User: The target is the archaeal H/ACA RNA-protein complex component Gar1: MNSHKRIRLLGAIQEIAFDGKYVVRATFAPNIGMSVLDNRKRVIGRVKRVFGPVNTPFVSIEPVDNYRLPDVVGKQVYVEGVDEHAKTKRRNG
The starting binder is a nanobody: QVQLVESGGGLVQAGGSLRLSCVVSGSVTVVLRAGWYRQAPGKQRELVAAILLIRGTKYVDSVKGRFTISKDNAKKTVYLQMNSLKPEDTADYFCNLALYSNPDDGVWGQGTQVTVSS

Here is the predicted structure of the unmutated complex.
């Protein structure tokens, strides 16, 4: 059953790391395994790790394919998750 | 295992240029800091230039405007372009990566010697 899906801006890709993962400077800490989308709502990867400063964490994203485009740096990406807000509005991430 | 191999050092006259390369091999994760350090005989190792994931680039004052650090993550290479070299730049130059998996001292190369003659 599809629950309400929420798409939230994660941040901009700062670089493609040496292992090919995307590194995003984020405004919040997403859950591991969340789908990551581009601005056309295509799934481009999944959240692998979250690390760094508490207020502006870095997020490492495992890409869904072997292709890494140098021109992705600077692009905004989004996370998609099950929207538990359909049950409550007090959750603050 | 991560390994770093520096190259590009040598003998150069004052005013000349050199480009150092640091080739990274092995399983490299997220790089927190990529940097070049130098050590002249009888002196402590000092930072020359670094690229920091959090803050961008940093340089020691004595090389600002003359040296440029860069990296090419696709080629797993860190560079130091050294222009307007002075005899005081004579040192052994070392590449260092601070990794997410080993953030403290990180991984060091064996160094490449730069000698600047008058």
């Amino acid at each position: 059953m599809n629950s309400h899906k929420r798409i939230r801006l994660l941040g901009a890709i700062q670089e493609i790391a040496f292992d090919g993962k995307y590194v995003v400077r984020a405004t919040f800490a997403p859950n591991i395994g969340m789908s990551v989308l581009d601005n056309r709502k295509r799934v481009i990867g999944r959240v692998k790790r979250v690390f760094g400063p508490v207020n502006t964490p870095f997020v490492s994203i495992e890409p869904v394919d072997n292709y890494r485009l140098p021109d992705v740096v600077g692009k905004q990406v989004y996370v998609e998750g099950v929207d538990e807000h359909a049950k409550t509005k007090r959750r603050n991430g | 295992q991560v390994q770093l191999v520096e190259s590009g050092g040598g003998l150069v006259q004052a005013g000349g240029s050199l480009r150092l390369s640091c080739v990274v091999s092995g399983s490299v994760t997220v790089v927190l800091r990529a940097g070049w350090y130098r050590q002249a005989p009888g002196k402590q190792r000092e930072l020359v230039a670094a690229i920091l994931l959090i803050r961008g680039t940093k340089y020691v004052d004595s090389v600002k405007g003359r040296f440029t650090i860069s990296k090419d993550n696709a080629k797993k290479t860190v560079y130091l372009q050294m222009n307007s070299l002075k005899p005081e730049d004579t040192a052994d130059y070392f590449c260092n990566l601070a990794l997410y998996s080993n953030p403290d001292d990180g991984v060091w190369g064996q160094g490449t010697q730069v000698t600047v003659s008058s």
How does it sit?

Expert: It lies against Gar1's strands and nearby loops. Numbering sequentially along each chain, binder V24, V28, V31, N73 and K76 surround target F18, while binder V30, L53 and Y100 meet target F51. Binder K71 forms a salt bridge with target E15. All structures and binding effects here are computed, not measured.

User: Do L53->W and Y100->E make the binder bind better?

Expert: No, predicted binding is worse. In the parent, CDR2's L53 packs against target E15, F51 and F58 and makes a backbone hydrogen bond to Q14. CDR3's Y100 rests on target R49 and F51. The mutant has no reliable pose, but tryptophan may crowd its site, and glutamate gives up ring packing.

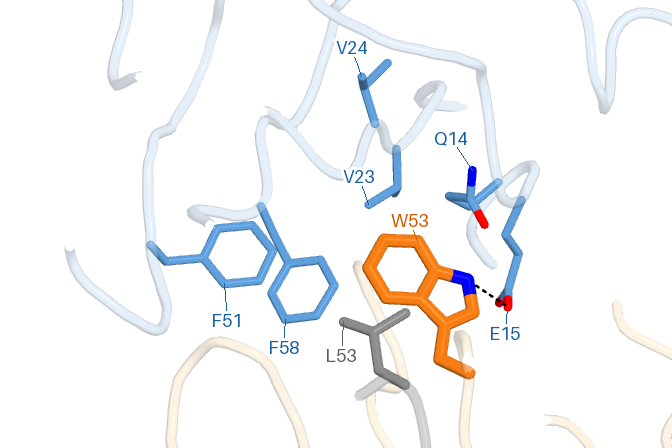
L53->W is shown near target Q14, E15, F51 and F58, with the old side chain gray, the new one orange and target residues blue. The close-ups each come from a single predicted structure, whose polar contacts are dashed; the discussion ignores those that don't recur across predictions.

User: Should L53->F with L97->Q be avoided?

Expert: Yes, predicted binding drops, and the placement becomes uncertain. A rigid ring may fit between target F51 and F58 less well than leucine. Binder L97, in CDR3, has no consistent target contact, but making it polar could unsettle the loop.

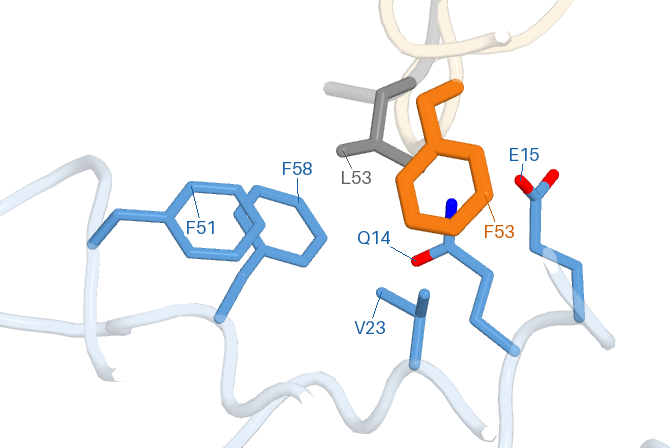
L53->F is overlaid on the parent's pose near target E15, F51 and F58.

User: What do T29->S and L32->M do to affinity?

Expert: They raise predicted affinity, and this mutant becomes the parent. In CDR1, T29 only grazes target F18 and D19, whereas S29 makes a backbone-to-backbone hydrogen bond with F18 and both packs against and hydrogen-bonds to D19. Binder M32 settles onto target F51, which L32 hardly reaches. Losing a methyl group may let the loop approach, and methionine's flexibility may suit the ring; either could drive the gain.

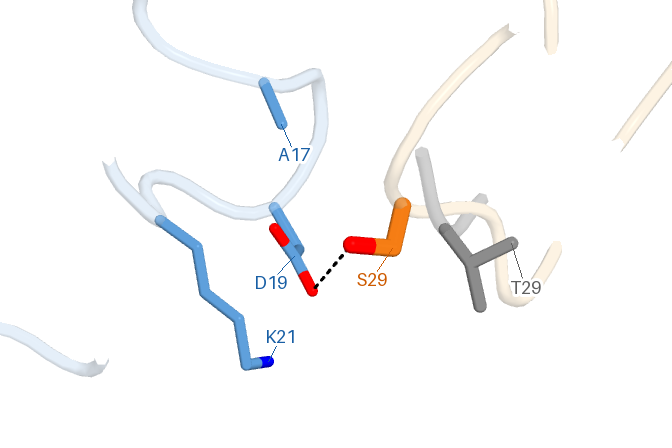
T29->S is shown with target A17, D19 and K21.

User: Assume S29->P and L53->V are introduced. Is binding predicted to drop?

Expert: Yes, sharply, with no dependable pose. Proline lacks the hydroxyl and backbone NH that serine can offer target D19 and F18. Valine may be too short to span target F51 and F58.

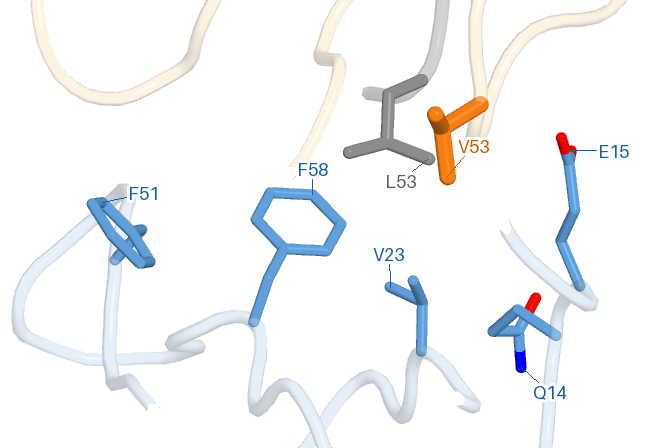
L53->V is shown with target E15, F51 and F58.

User: What happens to affinity with V30->Y and L53->G?

Expert: Predicted affinity falls steeply, and the binder's position is unresolved. Both original residues touch target F51. Glycine removes the leucine's packing entirely, while tyrosine may be too bulky for valine's place in CDR1.

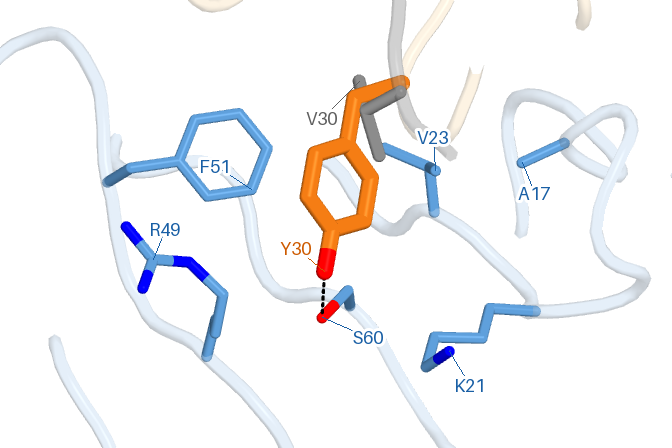
V30->Y is shown with target A17, V23 and F51.

User: Does V30->Y with M32->G improve binding?

Expert: No, predicted binding is much worse, again without a trustworthy pose. Binder L53 stays this time, but glycine removes methionine's contact with target F51 and may loosen CDR1. Tyrosine's own share remains unclear.

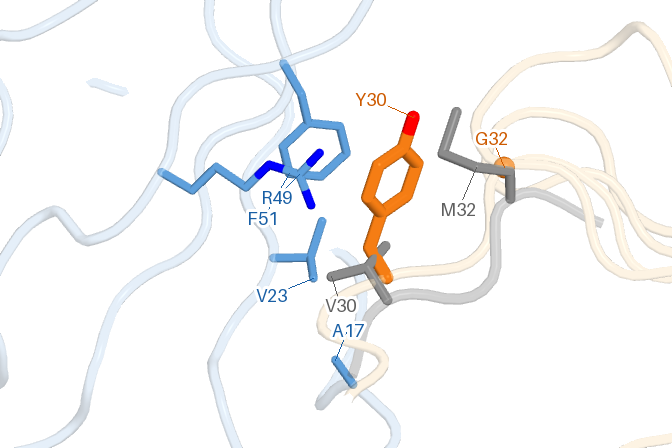
V30->Y and M32->G are shown with target V23, R49 and F51.

User: Should I avoid S29->T with V31->F?

Expert: Yes, binding is predicted to weaken, and no clear pose emerges. Threonine restores the residue that only skimmed target F18 and D19. Phenylalanine may overfill the space where binder V31 meets target F18.

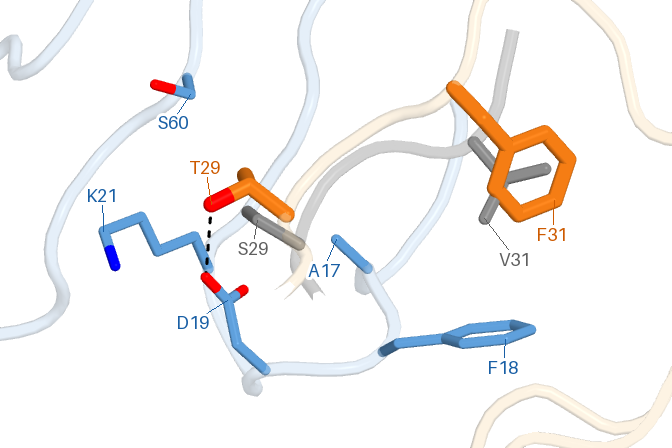
S29->T and V31->F are shown with target F18, D19 and K21.

User: What do S29->V and Y100->P do to affinity?

Expert: They lower predicted affinity and leave the pose in doubt. Valine has no hydroxyl for target D19. Proline constrains CDR3 and probably cannot cover target R49 and F51 as tyrosine does.

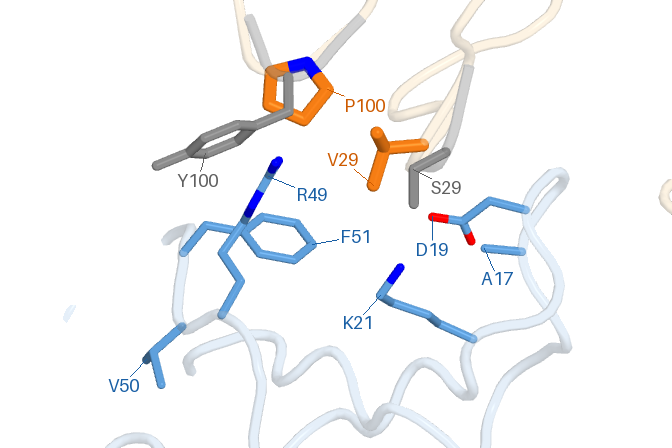
S29->V and Y100->P are shown with target D19, R49 and F51.

User: Suppose L53->Q and I54->K go in. Is binding predicted to drop?

Expert: Yes, heavily, and no convincing pose remains. Both parent residues lie against target F58. A polar amide and a positive charge probably suit that nonpolar ring poorly, and target R25 nearby could repel lysine.

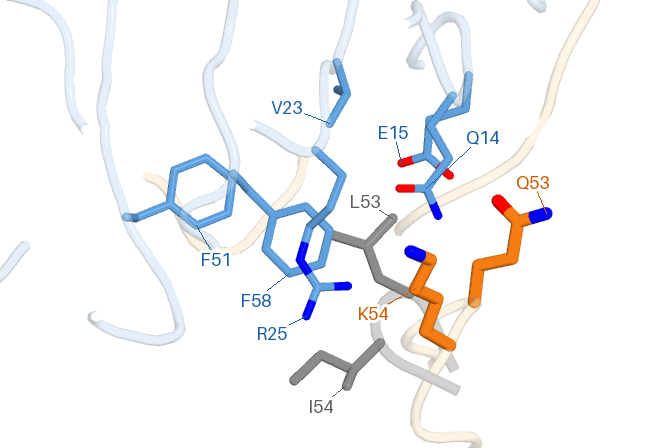
L53->Q and I54->K are shown with target R25, F51 and F58.

User: What happens to affinity with V28->R and Y100->N?

Expert: Modelled affinity falls a long way, with no settled pose. Arginine puts a long, charged side chain where CDR1's V28 packs on target F18. Asparagine offers little nonpolar surface to target R49 and F51, so two patches may suffer at once.

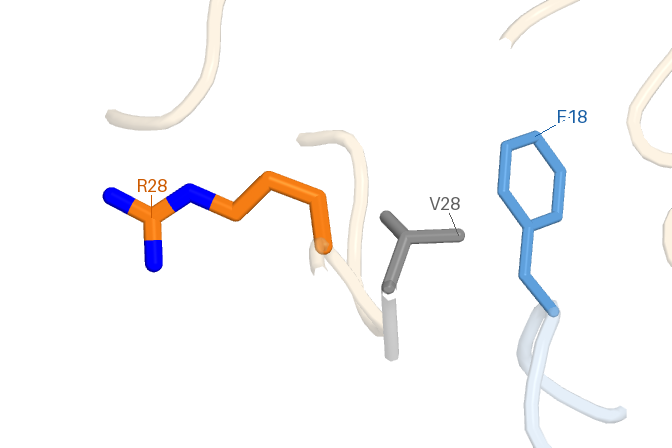
V28->R is shown with target F18.

User: Do R55->F and Y100->L improve binding?

Expert: Yes, predicted binding goes up, making this the new parent. Binder L100 keeps the packing on target R49 and F51, so an aromatic ring seems unnecessary there. CDR2's position 55 has no lasting target contact before or after, though neighbouring I54 now touches target P53. Removing a positive charge near Gar1's arginines might help, but the contacts don't settle which mutation matters.

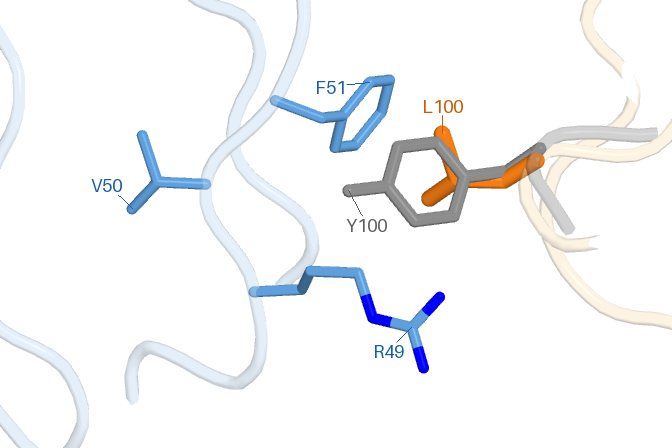
Y100->L is shown with target R49, V50 and F51.

User: Should V30->F with I54->V be avoided?

Expert: Yes, predicted binding drops severely. Binder position 30 leaves target F51 for A17, V23 and S60. Binder V54 keeps target F58, but loses the parent's contact with P53 and backbone hydrogen bond to R25. Binder S29 also stops packing on target D19, and binder L53 on target E15 and V23. The larger ring may be wedging the loops out of place.

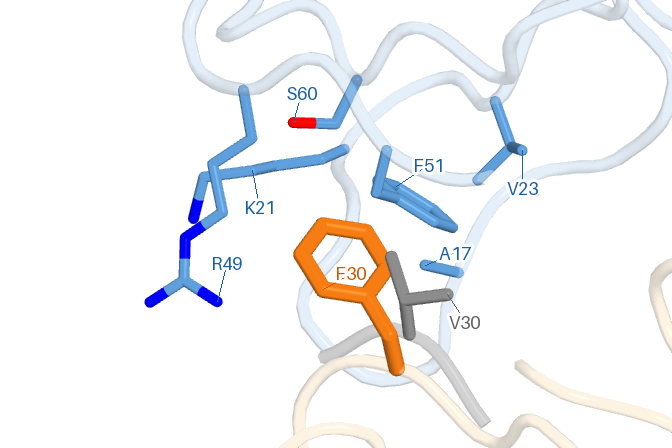
V30->F is shown with target A17, V23, F51 and S60.

User: What do S29->H and L100->F do to affinity?

Expert: They cut predicted affinity sharply. Binder H29 still hydrogen-bonds to target D19, but loses the packing there and the backbone bond with F18. Binder F100 still touches target R49 and F51. Binder L53 loses target V23, and binder I54 its bond to target R25. The added bulk may shift the whole binder.

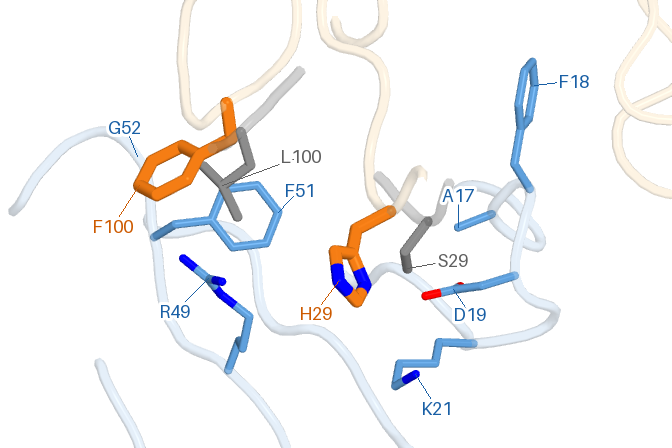
S29->H and L100->F are shown with target F18, D19, R49 and F51.

User: Assume V30->P and L100->I are introduced. Is binding predicted to drop?

Expert: Yes, greatly, and the pose is unreliable. Both parent residues contact target F51. Proline may bend CDR1 right beside the hydrogen bonds of binder S29, and isoleucine branches closer to the backbone than leucine, perhaps fitting differently.

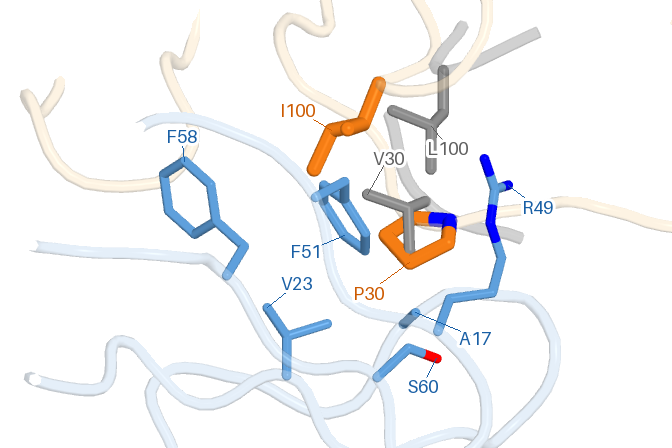
V30->P and L100->I are shown with target V23, R49 and F51.

User: What happens to affinity with V28->L and S29->Y?

Expert: Predicted affinity falls steeply, with no firm placement. Both mutations enlarge residues facing the target's F18 and D19 loop, which may prevent the close approach that backbone hydrogen bonding needs.

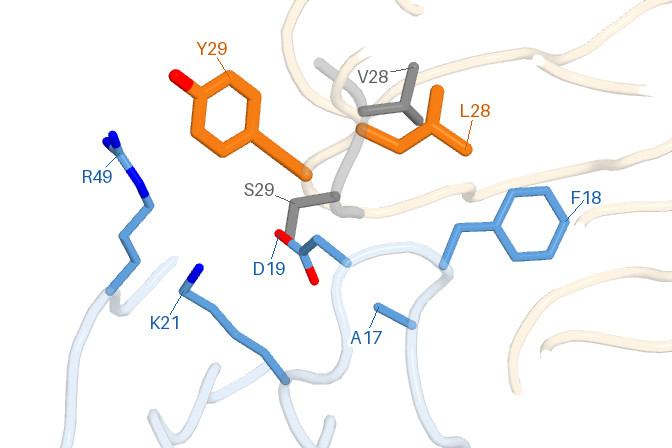
V28->L and S29->Y are shown with target F18, D19 and K21.

User: Do V30->I and I54->A improve binding?

Expert: Yes, predicted binding goes up, and both carry forward. Binder I30 stays on target F51, adding one carbon while keeping valine's branching. Binder A54 gives up target P53 but retains F58 and the backbone bond to R25. A large side chain thus seems dispensable at 54, though neither mutation is assessed alone.

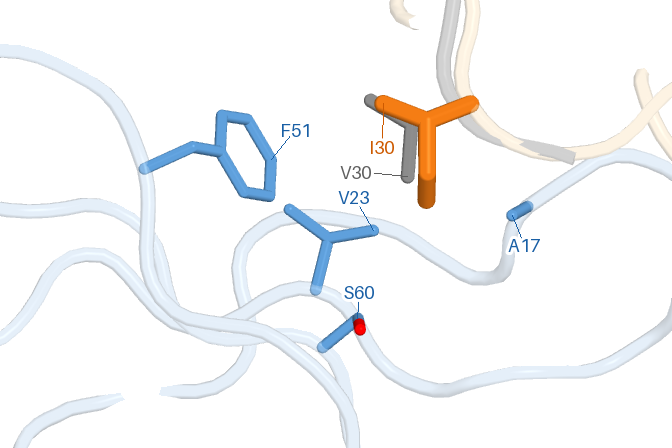
V30->I is shown with target A17, V23, F51 and S60.

User: Which design is best overall?

Expert: That last mutant, combining T29->S, V30->I, L32->M, I54->A, R55->F and Y100->L. It is predicted to bind far better than the start, with a moderately confident interface: QVQLVESGGGLVQAGGSLRLSCVVSGSVSIVMRAGWYRQAPGKQRELVAAILLAFGTKYVDSVKGRFTISKDNAKKTVYLQMNSLKPEDTADYFCNLALLSNPDDGVWGQGTQVTVSS

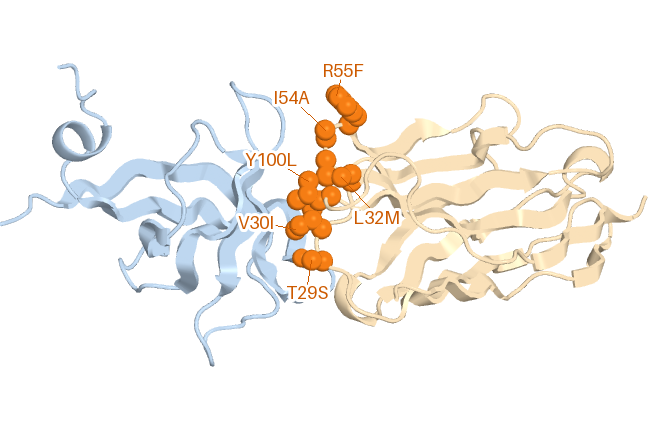
The final complex shows the target in pale blue, the binder in pale orange and the changed side chains as orange spheres.

User: What does Gar1 want from a binder?

Expert: The predictions favor compact, nonpolar packing around its exposed phenylalanines. Target F18 is surrounded by binder V24, V28, V31, N73 and K76. Target F51 takes aliphatic or flexible side chains: binder I30, M32, L53 and L100. Target F58 takes binder L53, with alanine sufficient at 54.

Polar contacts complete the fit: a small binder serine at 29 for target F18 and D19, CDR2's backbone for target Q14 and R25, and framework K71 and N73 for target E15.

The predictions disfavor replacing binder S29 or L53, putting aromatic rings or proline at 30, enlarging 28 or 31, and adding charge at the nonpolar contacts. Because the mutations come in pairs, each single-position preference remains an inference.